# Minibinder designs against a Streptomonospora Asp23/Gls24 family protein

The target was an Asp23/Gls24 family envelope stress response protein from Streptomonospora, possibly a single domain of it.

Target sequence: MTADDEAGPRPPADDAAAEARRIAERVRGVPGVVRLSAGPFGTVATPGPGGRVDGVAVRGSGVEVGVVVLLGRPIPDVADEVRETVLAAVGGGGGREVHVSVEDLAEEGSGVAT

Starting binder sequence: SPEWKRRLLRYIANELPALPDEAWDAAVNELVDDIFLAGRRAREAGEDDRPPPRLEFRPGATPRDIARQATAVLNA

Predicted structure:
Amino acid sequence: MTADDEAGPRPPADDAAAEARRIAERVRGVPGVVRLSAGPFGTVATPGPGGRVDGVAVRGSGVEVGVVVLLGRPIPDVADEVRETVLAAVGGGGGREVHVSVEDLAEEGSGVAT
Amino acid sequence: SPEWKRRLLRYIANELPALPDEAWDAAVNELVDDIFLAGRRAREAGEDDRPPPRLEFRPGATPRDIARQATAVLNA
């Protein structure tokens, strides 16, 4: 047992990025979510060694998620499903808040004209 | 303040409060859609507009809570 390896434990940023990736995958599966969004200033994101996870910010006090929602379902209903999905993914621990922001609305089949 | 924001602010102030309680859910759902759609139309028209509006949804938010946030977002 040689525990004095200079490589050491991975930094906490790697753990946060892994959690953010899991959350992002779950949120993409919610009906009505077109994509995740980091917001206009790119602040809803988690940095990590494999690249930034856009649309999920894992913070000490909780999780922020930004989404683009498809026109059709009521936006507040989609946001509630996203919240429940994130809560399930993080285990619902006390004190961790989940904030869902809707950043934009997308339209189906509008590639010809608007 | 852009014209589309001013129109929606007038709707929230003058028309929503006149609706019966049972109509509020549907009216607020339409309001939320309109905030994003009107903002997009302004950007697509080539106007020098601000970033798209964003809305945060908290657990247990009522239609009145959502309308209150919409007012704050449109005034920002």

All structures and outcomes below were computed predictions, and none was confirmed by experiment.

## Design 1: R40E/F57Y

The predicted effect of R40E/F57Y on affinity was strongly detrimental. Binder Arg40, in helix 2, had formed salt bridges with target Asp104 and Glu107, while Phe57, on the binder's strand, lay against target Ile75, Pro76, Ala79 and Val102. The variant could not be placed reliably. Glutamate probably repelled the acidic pair, although the two mutations' effects were not separable.

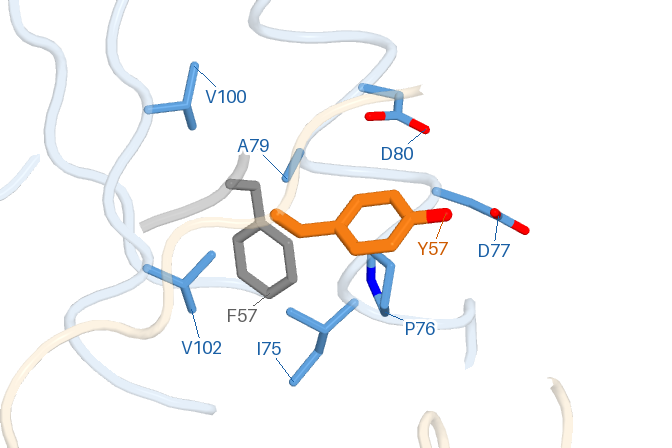
F57Y overlaid on the starting pose, with the old side chain gray, the new one orange, and target residues including Ile75, Pro76, Ala79 and Val102 blue. Throughout, dashed lines are the polar contacts of just the one model drawn; only those that persist from model to model count as bonds in the text.

## Design 2: F36L

With F36L adopted, the target was predicted to be held far more weakly. Binder Phe36, in helix 2, had covered target Ile75 and the stretch from Val102 to Leu105. Leucine left no dependable binding arrangement, suggesting that this surface needed the broad, flat ring as well as hydrophobicity.

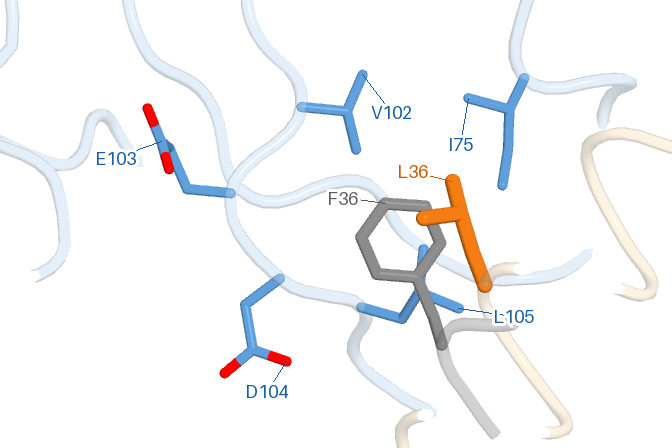
F36L beside target Ile75 and Val102 through Leu105.

## Design 3: F36V/R54E

Once F36V/R54E was introduced, the modelled interaction weakened greatly. Binder Arg54, in a loop, had made salt bridges to target Glu64 and Glu103 and a hydrogen bond to Ser101. The variant's placement was uncertain. Both the charge reversal and the missing ring at binder position 36 plausibly contributed, and the starting design remained the running best.

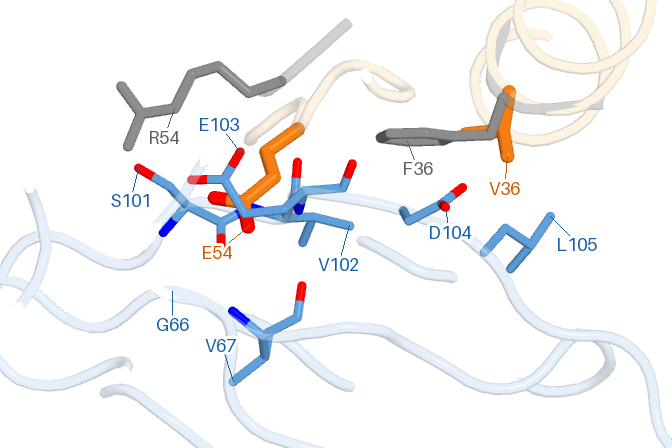
F36V/R54E overlaid on the starting pose, near target Ser101 through Leu105.

## Design 4: K5R/D33V

Judged against the running best, the K5R/D33V variant's predicted hold on the target was much firmer. Binder Asp33, in helix 2, had only grazed target Leu71, Ile75 and Leu105, whereas valine settled against both leucines. Binder position 5, in helix 1, made no lasting contact before or after. Replacing a charge beside a hydrophobic patch was therefore the likelier cause, though D33V was not tried alone.

Elsewhere, binder Asn29 gained a hydrogen bond to the target Ile75 backbone, and binder Pro51 met target Phe41. Binder Phe36 and Leu37 lost contact with target Ile75 and Leu105, respectively. Both mutations were carried forward.

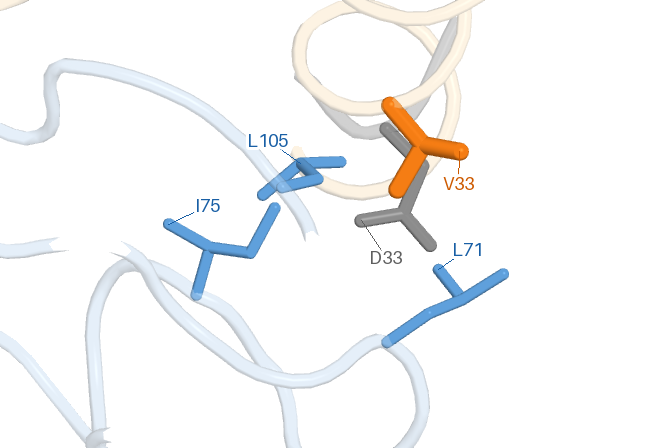
D33V with target Leu71, Ile75 and Leu105.

## Design 5: V32W

After V32W, the binder showed a computed gain in affinity over the running best. Direct contacts did not explain it: binder Val32, in helix 2, had rested on target Ile75, which tryptophan only skimmed.

The benefit may have been indirect, since binder Asn29 reached target Pro76, and binder Phe36 and Leu37 recovered target Ile75 and Leu105. Binder Pro51, Glu56 and Pro59 meanwhile lost their packing against target Phe41, His99 and Arg83, respectively. V32W was kept, making K5R/V32W/D33V the running best.

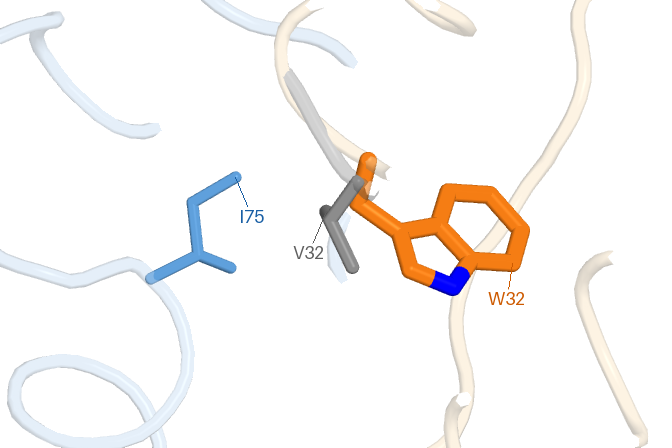
V32W next to target Ile75.

## Design 6: V28I/F57I

With V28I/F57I, the binder was expected to bind less avidly. Binder position 28, in helix 2, stayed off the interface. Ile57 kept the backbone hydrogen bond to target Val100 and the contact with Ala79, but lost the ring's reach to Ile75, Pro76 and Val102. That reduced coverage may have been the cost.

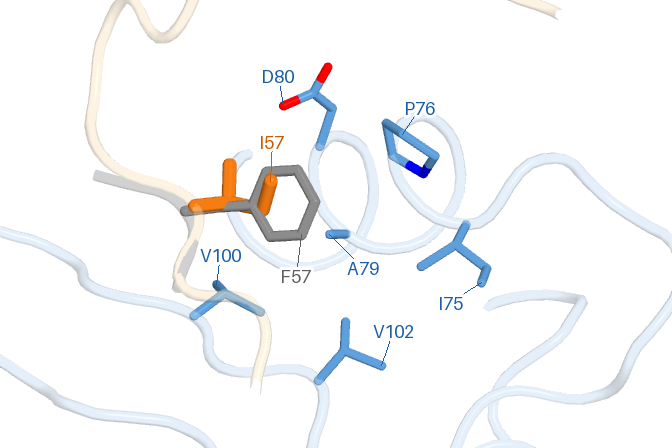
F57I among target Ile75, Pro76, Ala79, Val100 and Val102.

## Design 7: V33G/F36H

The computed effect of V33G/F36H on affinity was severely detrimental. Binder Val33 and Phe36 had together covered target Leu71, Ile75, Val102, Asp104 and Leu105, and no trustworthy complex emerged without them. Glycine removed a side chain and may have loosened the helix, while histidine offered a smaller, more polar ring to a largely hydrophobic surface.

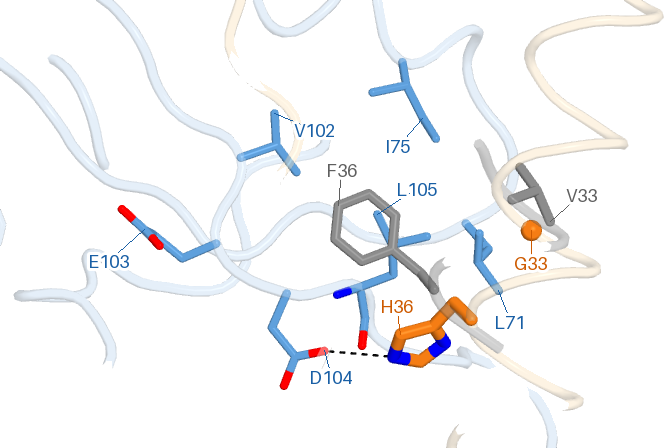
V33G/F36H facing target Leu71, Ile75, Val102 and Leu105.

## Design 8: F36I

Were F36I adopted, the target would be held far more weakly, according to the prediction. Binder Ile36 still touched target Val102, Asp104 and Leu105 but missed Ile75, and binder Leu37 and Arg40 both lost target Glu107. As with leucine, an aliphatic side chain seemed a poor substitute for the ring, perhaps changing how helix 2 sat.

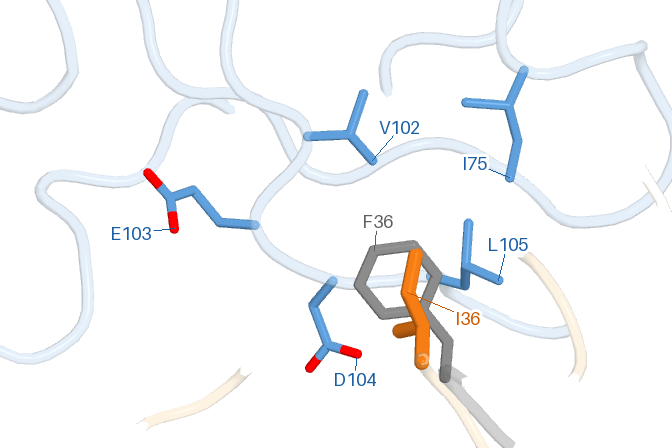
F36I alongside target Ile75 and Val102 through Leu105.

## Design 9: N29W/R58Y

Once N29W/R58Y was in place, the predicted interaction weakened sharply. In helix 2, binder Trp29 touched target Ile75 and Pro76 but lacked asparagine's contact with Pro74 and its hydrogen bond to the Ile75 backbone. At binder loop position 58, tyrosine scarcely reached target His99, where arginine had rested. The lost hydrogen bond was a plausible cause, though it was not isolated.

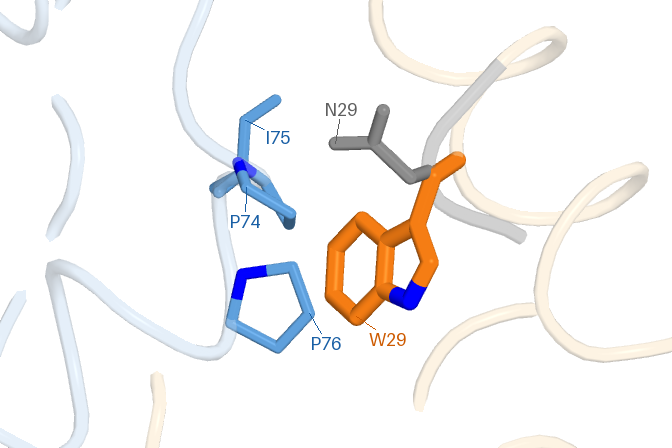
N29W by target Pro74, Ile75 and Pro76.

## Design 10: V33D/P52H

Compared with the running best, the V33D/P52H variant's modelled hold was much looser. Binder Asp33 still lay against target Leu71 and Leu105. In a binder loop, His52 gained a hydrogen bond to target Asp104, whereas proline had merely brushed target Pro40. The penalty for shielding a carboxylate from water probably outweighed that bond, consistent with design 4.

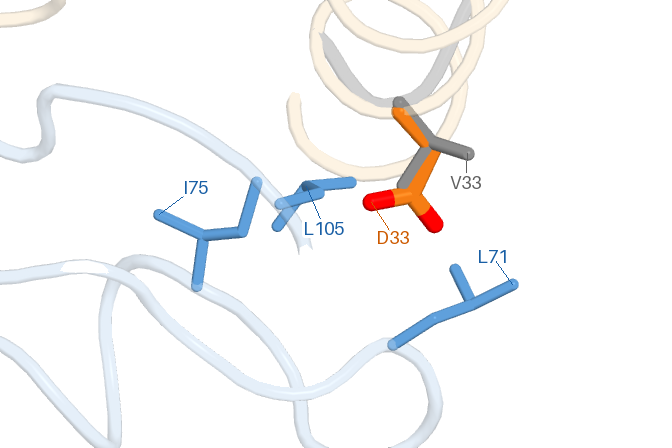
V33D with target Leu71, Ile75 and Leu105.

## Design 11: F57Y

After F57Y, the binder showed a predicted loss in affinity relative to the running best. Tyrosine retained all of phenylalanine's contacts, though binder Leu37 slipped off target Leu105. The local contacts did not explain the loss; the added hydroxyl may have been awkward in this mostly nonpolar site.

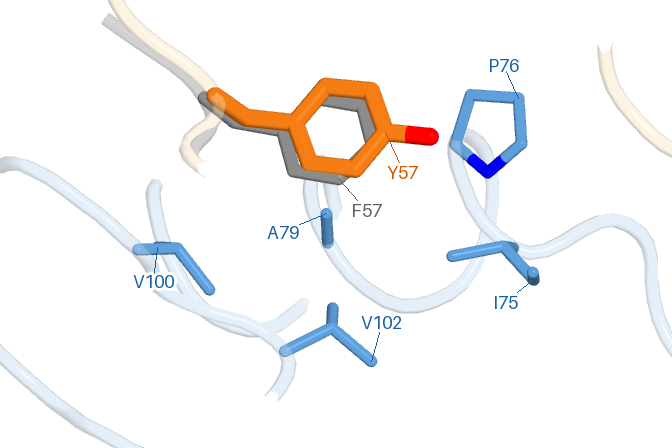
F57Y among target Ile75, Pro76, Ala79, Val100 and Val102.

## Design 12: E15D/I66L

With E15D/I66L, the binder was expected to bind about as before. Binder position 15, in helix 1, had no persistent target contact, and position 66, in helix 3, only brushed target Pro76 with either side chain. These conservative, peripheral mutations were not carried forward.

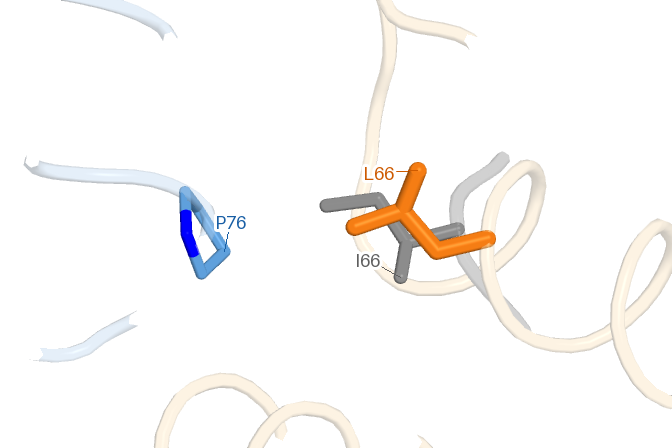
I66L near target Pro76.

## Design 13: F57V/R58P

For F57V/R58P, essentially no effect on affinity was expected. Binder Val57 lost target Ile75, Pro76 and Val102, kept Ala79 and the Val100 backbone bond, and added a backbone hydrogen bond to Arg83. Binder Pro58 gave up target His99, while binder Pro59 came against target Arg83. The new contacts may have offset the missing ring. The running best was unchanged.

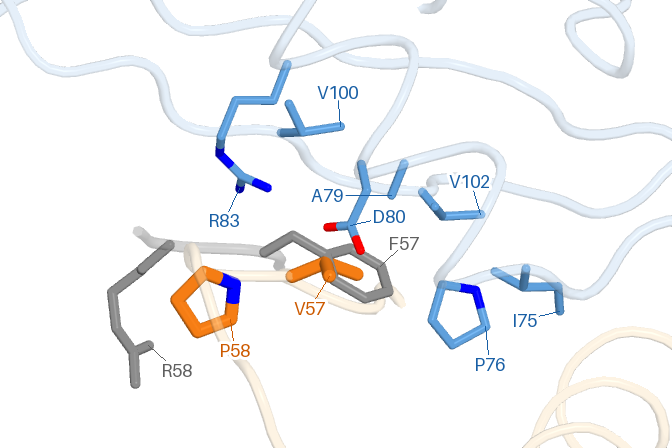
F57V/R58P with target Ala79, Arg83, Val100 and Val102.

## Design 14: L55K

With L55K adopted, the target was modelled as being held far more weakly. This binder strand position kept its backbone hydrogen bond to target Val102, so its own contacts gave no explanation. Binder Leu37 and Arg58 lost target Leu105 and His99, respectively. Lysine may have disturbed hydrophobic packing that positioned the strand.

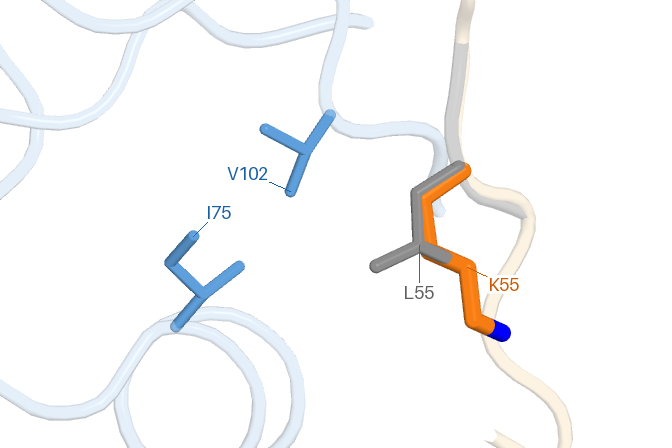
L55K beside target Ile75 and Val102.

## Design 15: L37F/R54M

Once L37F/R54M was introduced, the computed interaction weakened. In helix 2, binder Phe37 kept target Leu105 and Glu107 and added Leu71. Binder Met54 still touched target Glu103 but could not replace arginine's salt bridges or its hydrogen bond to Ser101. Binder Arg40 also lost its bridge to target Glu107. The polar losses appeared to outweigh the added packing.

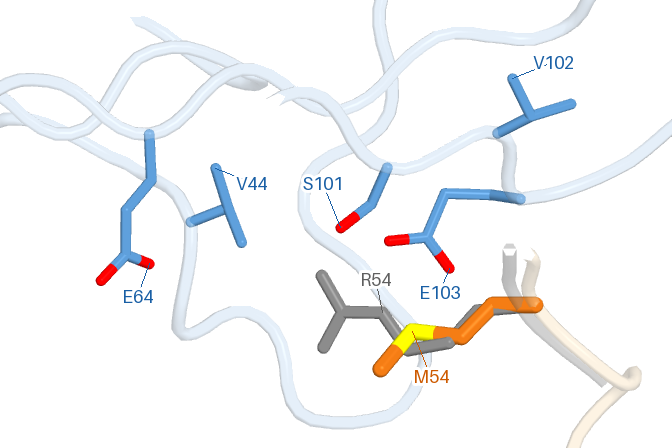
R54M facing target Glu64, Ser101 and Glu103.

## Design 16: R40F/F57I

Against the running best, the R40F/F57I variant's predicted hold was far looser. Binder Phe40 made no sustained contact, forfeiting the salt bridges to target Asp104 and Glu107 and a hydrogen bond to the Leu105 backbone. Binder Ile57 lost the same contacts as in design 6, so the larger drop here pointed to a contribution from Arg40.

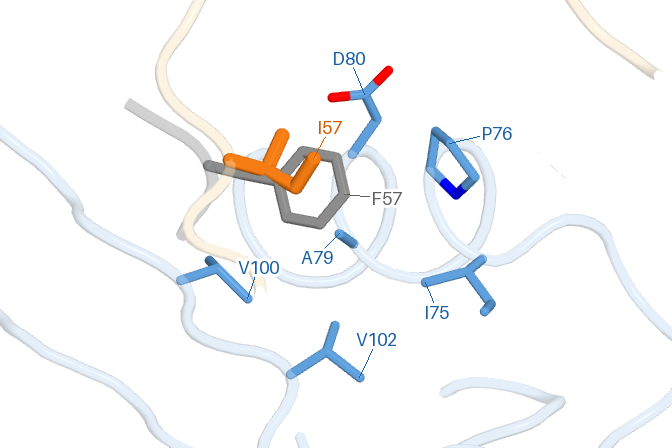
F57I with target Ile75, Pro76, Ala79, Val100 and Val102.

## Design 17: L37D/R58Y

After L37D/R58Y, the binder showed a modelled loss in affinity relative to the running best. Binder Leu37 had leaned on target Leu105 and Glu107, whereas aspartate put a negative charge close to that glutamate. Binder Tyr58 maintained contact with target His99, leaving repulsion and lost packing at position 37 as the likelier explanation.

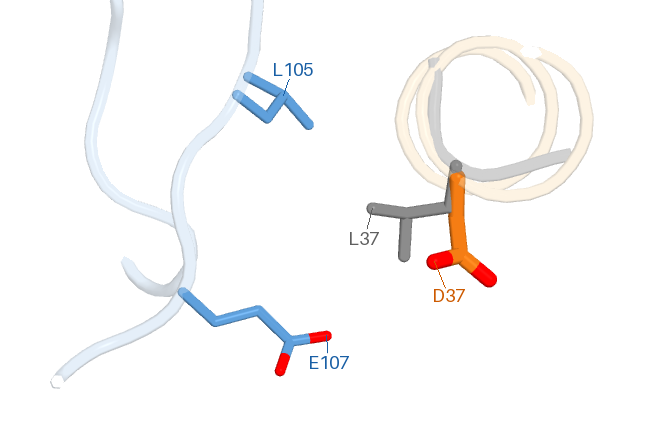
L37D near target Leu105 and Glu107.

## What this target wants from a binder

The best design overall was design 5, carrying K5R/V32W/D33V, which was predicted to bind far better than the start, with a confidently modelled interface.

Final binder sequence: SPEWRRRLLRYIANELPALPDEAWDAAVNELWVDIFLAGRRAREAGEDDRPPPRLEFRPGATPRDIARQATAVLNA

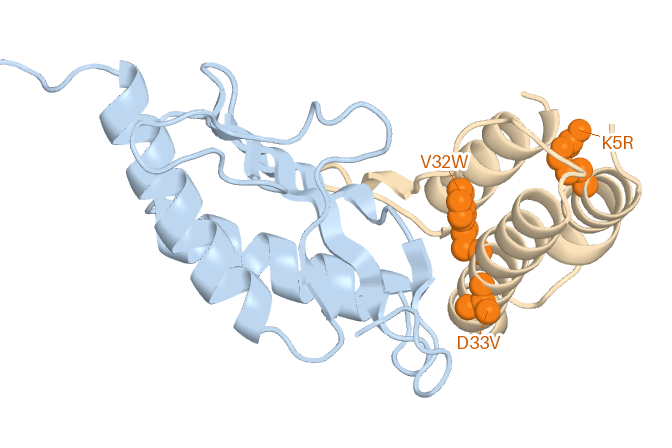
The final complex, with the target pale blue, the binder pale orange and the K5R/V32W/D33V side chains as orange spheres.

Along binder helix 2, the predictions favored nonpolar side chains over target Leu71, Ile75, Val102 and Leu105: valine at 33, leucine at 37 and especially phenylalanine at 36, where neither leucine nor isoleucine sufficed. Tryptophan was preferred to valine at 32, perhaps indirectly. Paired mutations also suggested keeping binder Asn29 for its hydrogen bond, Arg40 for target Asp104 and Glu107, and Arg54 for target Glu64 and Glu103.

On the binder strand, which paired with the backbone of target Val100 and Val102, the predictions favored Leu55 and Phe57, although valine at 57 was tolerated alongside Pro58. They disfavored lysine at 55 and tyrosine at 57 and, on the evidence of paired mutations, acidic side chains at binder positions 33, 37, 40 and 54.